User: The target is the nitrogen fixation protein NifT from Pseudomonadota: MPEVILRRNAQGTLLCYVAKRDLEAAVVAMEHDAEDRWGGTLSLANGERFFIEPRSSRPALPVTLRANKV

The starting binder is a nanobody: QVQLQESGGGLVAAGGSLRLSCAASGNVSDIAMMGWYRQAPGKERELVASILGTRIAVYADSVKGRFTISRDNAKNTVYLAMASLKPEDTAVYYCAAVDEDDFDFGNWEYPRFDYWGQGTQVTVSS

Here is the predicted structure of the unmutated complex.
Amino acid sequence: MPEVILRRNAQGTLLCYVAKRDLEAAVVAMEHDAEDRWGGTLSLANGERFFIEPRSSRPALPVTLRANKV
Amino acid sequence: QVQLQESGGGLVAAGGSLRLSCAASGNVSDIAMMGWYRQAPGKERELVASILGTRIAVYADSVKGRFTISRDNAKNTVYLAMASLKPEDTAVYYCAAVDEDDFDFGNWEYPRFDYWGQGTQVTVSS
Repeated sequence: MPEVILRRNAQGTLLCYVAKRDLEAAVVAMEHDAEDRWGGTLSLANGERFFIEPRSSRPALPVTLRANKV
Repeated sequence: QVQLQESGGGLVAAGGSLRLSCAASGNVSDIAMMGWYRQAPGKERELVASILGTRIAVYADSVKGRFTISRDNAKNTVYLAMASLKPEDTAVYYCAAVDEDDFDFGNWEYPRFDYWGQGTQVTVSS
């Protein structure tokens, strides 16, 4: 199960680092991005998509999560 | 089973630049993170910079904007480019590494390292 690190850079861009591939790309869309529901499918600028388990609140960044490529 | 060898230290005038290198050998295919520490006389060893893979770098506040860490996985080498050097940067600089099996990706901002180099002296004259 791959792990990803979500973080914001100095410009405020949300980035997704994929540990096993040494690859980082901007997150261009997230299925749920609300105060009371966060996560689901992430769409990356490189065209790849990952699923992270939705949760009931937005986590502090940076955060390390398990993710499945979809 | 990783050996680390630093090079590039020396004497440099304040305001000058140096580039440190650290070559890893042995079982290097699984190194998750590499970093640089320094220890001045009478002080504790402190983290200067670390890099996860080739992408995510963290710096001590005292060196931000002046130092740049980079890593070349093809050469199994980490670099520390040091610019605008100050006398306070005088120290022995140590390379460090941790492999993937021992690395906690959930705590990557505060890494612990298992492998250490022997150190290279950097002296910045006023």

Where do they meet?

Model: The nanobody's CDR2 and CDR3 loops lie against NifT strand residues, including Ile5, Arg7, Tyr17, Asp22 and Thr64, and loop residues such as Ala19 and Pro62. Numbering is sequential along each chain, with no antibody scheme. All structures and binding outcomes here are computed predictions, not measurements. Each candidate is compared with the parent, the best design up to that point.

User: In the binder's CDR2, Gly53 just grazes the target's Tyr17 and Asp22. What does Gly53→Lys do?

Model: It is predicted to impair binding, and the candidate has no reliable pose. Lysine could in principle pair with Asp22, but there may be no room for it.

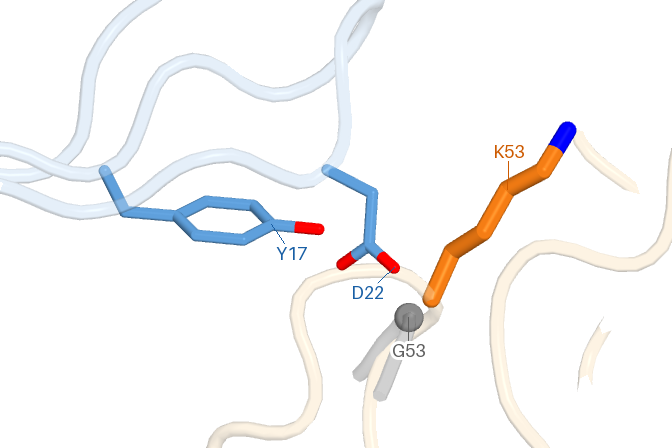
Gly53→Lys laid onto the parent's pose near Tyr17 and Asp22, with the old residue gray, the new one orange and target residues blue. The close-ups each come from a single predicted structure, whose polar contacts are dashed; the text follows the consensus of the predictions, so the two can differ.

User: Also in CDR2, Ile56 rests against NifT's Arg7 and Tyr17. How about Ile56→Trp?

Model: Predicted affinity is lower, with no dependable placement on the target. The broad indole probably fits poorly where a compact, branched side chain sits.

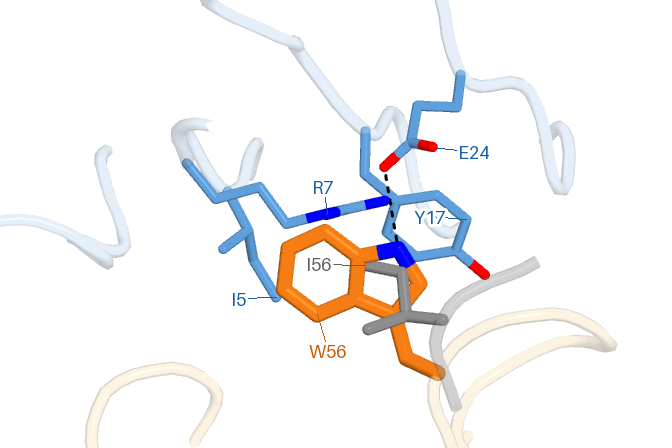
Ile56→Trp with the target's Ile5, Arg7, Tyr17 and Glu24.

User: In CDR3, Phe105 lies against the target's Ala19 and makes a backbone hydrogen bond to Thr64. What about Phe105→Glu?

Model: That is predicted to be harmful, and the binding pose becomes uncertain. Glutamate gives up the ring's nonpolar surface and may bring a negative charge too near NifT's Glu3.

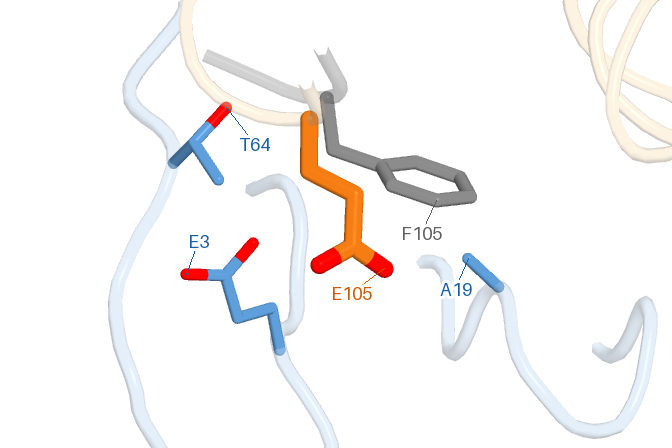
Phe105→Glu with the target's Glu3, Ala19 and Thr64.

User: And Gly53→His + Gly106→His? Gly53 skims NifT's Tyr17 and Asp22, while Gly106, in CDR3, brushes its Thr64.

Model: The candidate ranks lower and finds no convincing pose. Crowding at 53 would agree with the lysine result, but either histidine could be responsible.

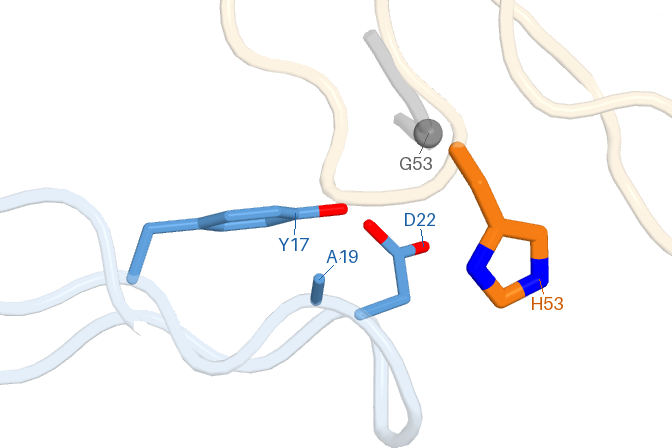
Gly53→His laid onto the parent's pose near the target's Tyr17, Ala19 and Asp22.

User: What about Ile56→Asn + Glu109→Pro? Ile56 sits on the target's Arg7 and Tyr17, and CDR3's Glu109 hardly reaches its Pro62.

Model: Together they are predicted to impair binding, leaving the complex poorly defined. Asparagine may weaken nonpolar packing and proline may distort the loop; the effects cannot be separated.

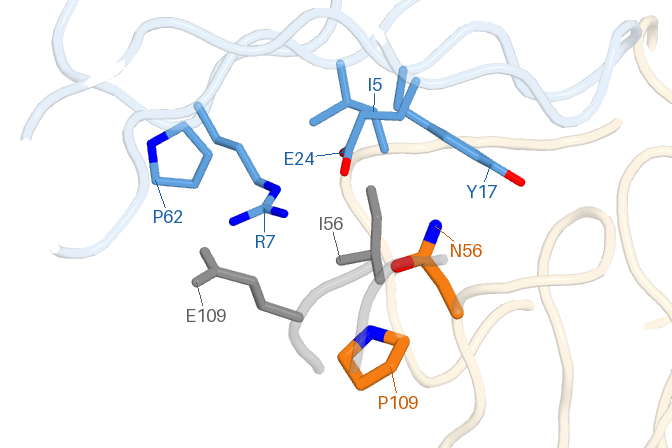
Ile56→Asn + Glu109→Pro with the target's Ile5, Arg7, Tyr17, Glu24 and Pro62.

User: What happens with Gly106→Tyr, at the glycine that brushes NifT's Thr64?

Model: It is predicted to be helpful, and the candidate becomes the parent. Tyr106 lies against the target's Glu3 and Thr64, apparently covering surface that glycine leaves bare. In CDR2, Arg55 also gains contact with NifT's Glu24, and Ile56 with its Ile5, suggesting that the whole binder settles more closely.

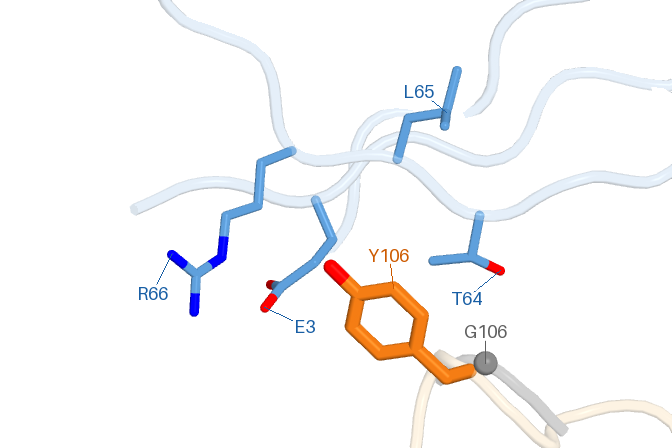
Gly106→Tyr with the target's Glu3, Thr64, Leu65 and Arg66.

User: Glu100 in CDR3 leans on the target's Lys20. How does Glu100→Asp fare?

Model: It is predicted to be harmless, ranking about level with the parent, which keeps Glu100. Aspartate still meets Lys20 and carries the same charge, so the shorter reach seems to matter little.

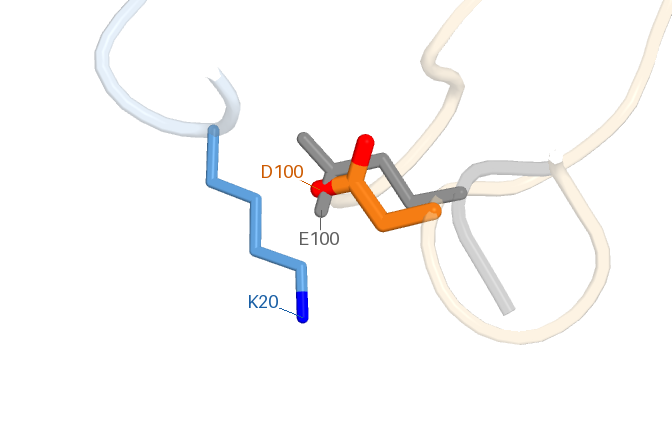
Glu100→Asp beside the target's Lys20.

User: What about Phe105→Tyr, where the ring rests on NifT's Ala19 and the backbone bonds to its Thr64?

Model: Predicted affinity is much higher, so Tyr105 is carried forward. It keeps both interactions and adds a hydrogen bond to the backbone of the target's Lys20. The hydroxyl probably supplies a polar anchor without sacrificing the ring's packing.

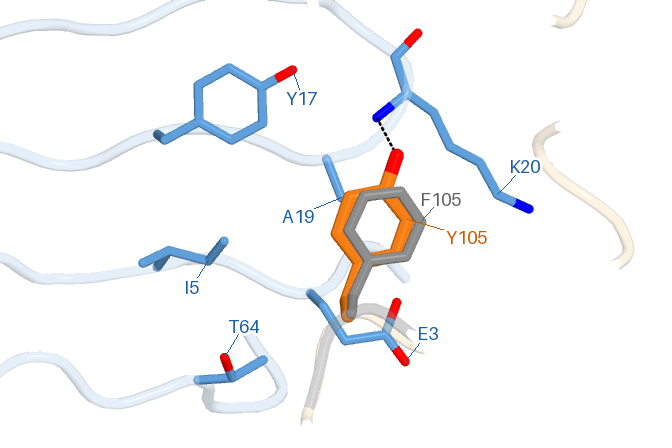
Phe105→Tyr with the target's Glu3, Ile5, Tyr17, Ala19, Lys20 and Thr64.

User: Tyr105 now engages the target's Ala19, Lys20 and Thr64. What does Tyr105→Met do?

Model: It ranks far lower. Methionine touches NifT's Glu3, Ile5, Ala19 and Thr64 and keeps the backbone bond to Thr64, but loses the bond to Lys20. The binder's Arg55 also parts from Glu24, and its Glu100 from Lys20. Broader contact by a flexible chain seems a poor substitute for a rigid ring with a polar tip.

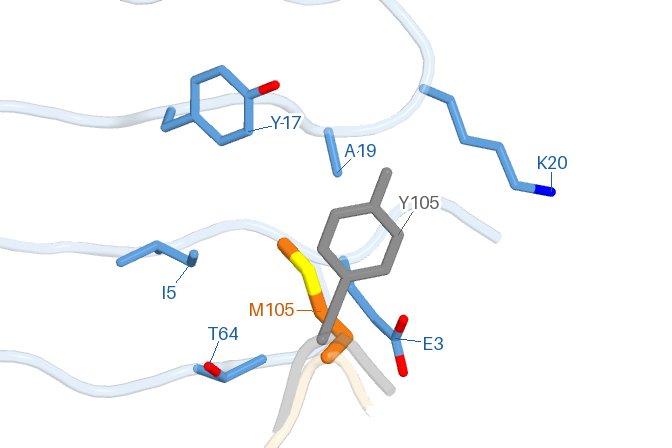
Tyr105→Met with the target's Glu3, Ile5, Tyr17, Ala19, Lys20 and Thr64.

User: And Ile56→Tyr + Tyr105→Ser? Ile56 contacts NifT's Ile5, Arg7 and Tyr17, and Tyr105 its Ala19, Lys20 and Thr64.

Model: The pair is predicted to be very harmful, and no trustworthy pose emerges. Tyrosine may crowd position 56, as tryptophan seems to, while serine removes the ring at 105. Either could account for the drop.

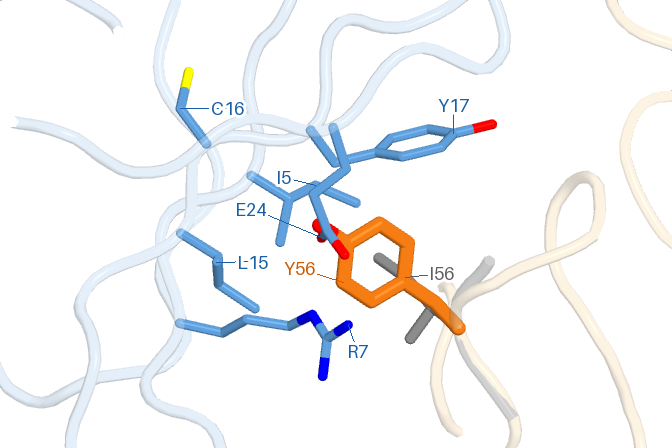
Ile56→Tyr laid onto the parent's pose near the target's Ile5, Arg7, Tyr17 and Glu24.

User: How about Arg55→His + Phe103→Leu? Arg55 lies against the target's Tyr17, Asp22 and Glu24 and hydrogen-bonds to Asp22's backbone. Phe103, in CDR3, has no lasting contact with NifT.

Model: This is predicted to improve binding, and both changes enter the parent. His55 keeps the same packing partners, loses the bond to Asp22 and makes a backbone hydrogen bond to the target's Arg7. Leu103 also stays clear of NifT. The new bond could explain the gain, but so could an effect of leucine on CDR3's shape, so neither change gets the credit alone.

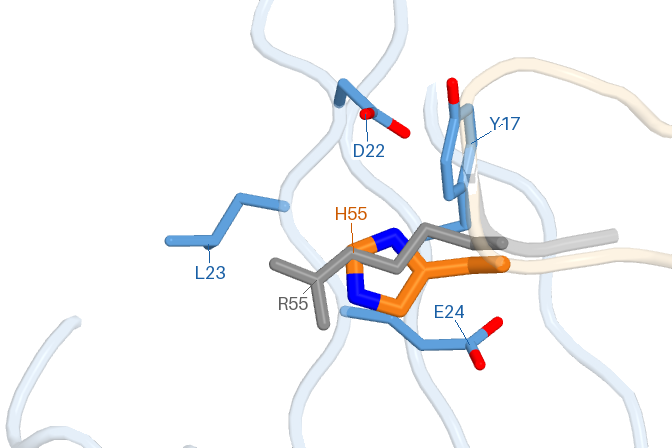
Arg55→His with the target's Tyr17, Asp22, Leu23 and Glu24.

User: In this parent, Tyr105 rests on NifT's Ala19 and Lys20, with its backbone bonded to Thr64. What about Tyr105→Arg?

Model: Predicted affinity is much lower. Arginine forms a salt bridge with the target's Glu3 and retains the Thr64 bond, but leaves Ala19 and Lys20, and the binder's Glu100 loses Lys20 too. The charge pair apparently cannot make up for the lost packing.

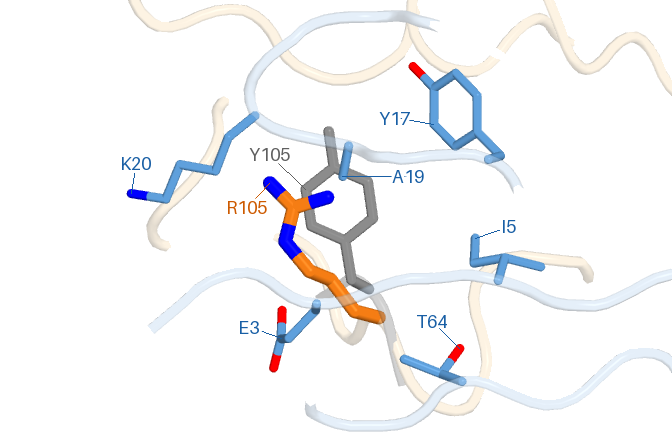
Tyr105→Arg with the target's Glu3, Ile5, Tyr17, Ala19, Lys20 and Thr64.

User: What does Glu100→Tyr do, at the residue that leans on the target's Lys20?

Model: It is predicted to impair binding severely. Tyrosine still touches Lys20, so contact alone does not explain the result. Losing a negative charge near the lysine is a plausible cause, and the added bulk may contribute.

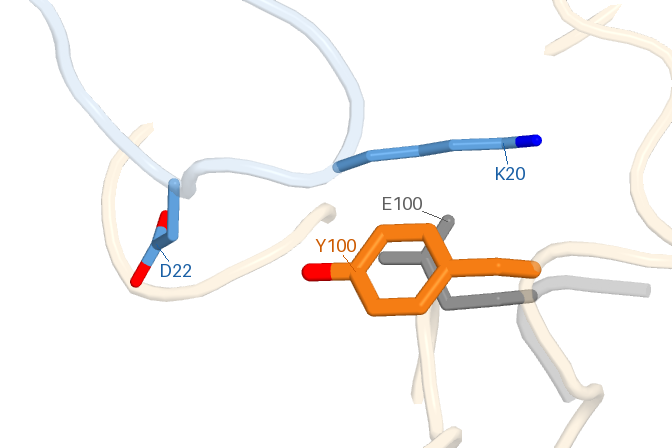
Glu100→Tyr with the target's Lys20 and Asp22.

User: Thr54 in CDR2 nestles against NifT's Asp22, hydrogen-bonding to it through both backbone and side chain. How does Thr54→Asp fare?

Model: The candidate ranks far below the parent. The hydrogen bonds are gone, and Asp54 puts its negative charge close to that of Asp22. Repulsion in place of a hydroxyl donor is the likely reason.

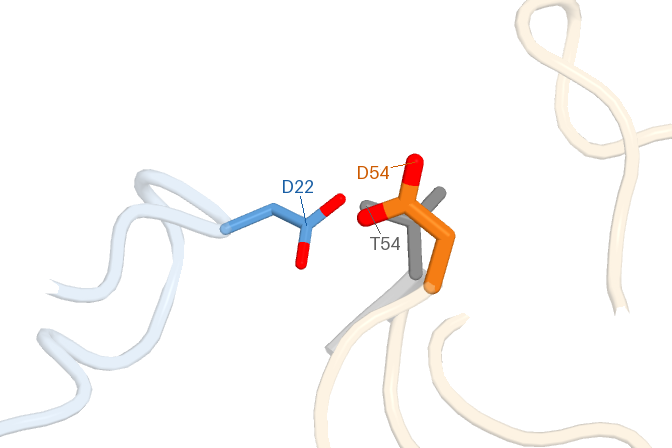
Thr54→Asp beside the target's Asp22.

User: And Glu100→Val, again at the contact with NifT's Lys20?

Model: That is predicted to be harmful. Valine scarcely reaches Lys20, and the binder's Ile56 loses touch with the target's Ile5. With aspartate tolerated and both tyrosine and valine ranking lower, negative charge seems to be what matters here.

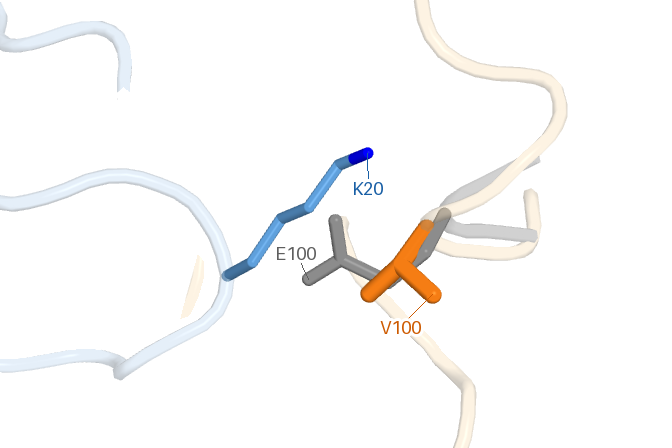
Glu100→Val beside the target's Lys20.

User: What about Gly53→Tyr + Tyr106→His? Gly53 grazes the target's Tyr17 and Asp22, and Tyr106 covers its Glu3 and Thr64.

Model: Predicted affinity falls sharply, and the pose is unresolved. Every candidate with a side chain at 53 ranks lower, which suggests a tight space, though histidine at 106 may also cost packing.

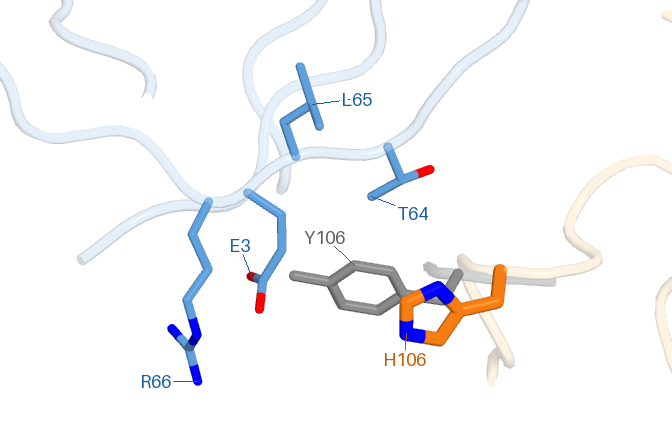
Tyr106→His laid onto the parent's pose near the target's Glu3, Thr64, Leu65 and Arg66.

User: Tyr105 lies on NifT's Ala19 and Lys20 and bonds to Thr64 through its backbone. What does Tyr105→Phe do in this parent?

Model: It ranks lower, so Tyr105 stays. Phenylalanine keeps the same contacts, and the binder's framework Lys75 newly touches the target's Asp22. The contacts do not explain the loss. The hydroxyl seems to matter, even though its hydrogen bond to Lys20 is not evident in this parent.

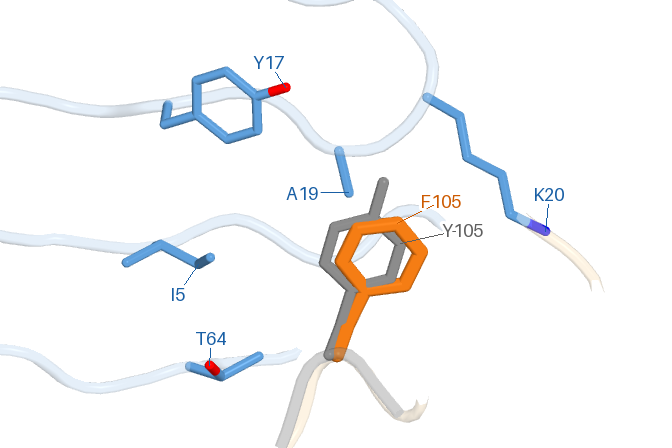
Tyr105→Phe with the target's Ile5, Tyr17, Ala19, Lys20 and Thr64.

User: Which design is best overall?

Model: The one carrying Arg55→His + Phe103→Leu + Phe105→Tyr + Gly106→Tyr. Its predicted affinity is far higher than the starting nanobody's, and its interface is modelled with confidence.

Its sequence is: QVQLQESGGGLVAAGGSLRLSCAASGNVSDIAMMGWYRQAPGKERELVASILGTHIAVYADSVKGRFTISRDNAKNTVYLAMASLKPEDTAVYYCAAVDEDDLDYYNWEYPRFDYWGQGTQVTVSS

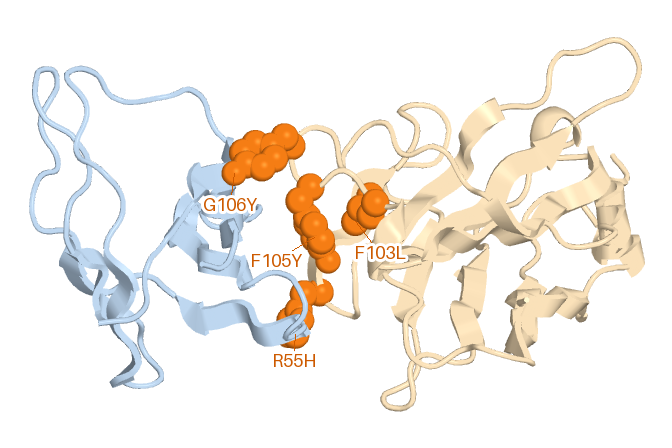
The final complex, with NifT pale blue, the binder pale orange and side chains that differ from the start as orange spheres.

User: What does this target want from a binder?

Model: In CDR3, the predictions favor tyrosine at 105, lying on NifT's Ala19 and Lys20 with its backbone bonded to Thr64, and another tyrosine at 106 over Glu3 and Thr64. They also favor an acidic residue at 100, glutamate or aspartate, beside the target's Lys20.

In CDR2, they favor glycine at 53, a neutral hydrogen-bond donor like threonine at 54 facing NifT's Asp22, and a compact nonpolar isoleucine at 56 against its Ile5, Arg7 and Tyr17. His55 is favored in combination with Leu103. The binder's Leu52 on Tyr17 and Trp108 on Ile5 and Pro62 complete the interface, though no candidate varies them.

The predictions argue against large side chains at 53 or 56, a negative charge facing Asp22, and losing the acid at 100. They also disfavor giving up the tyrosine at 105, even for a residue that offers a salt bridge or touches more of the target.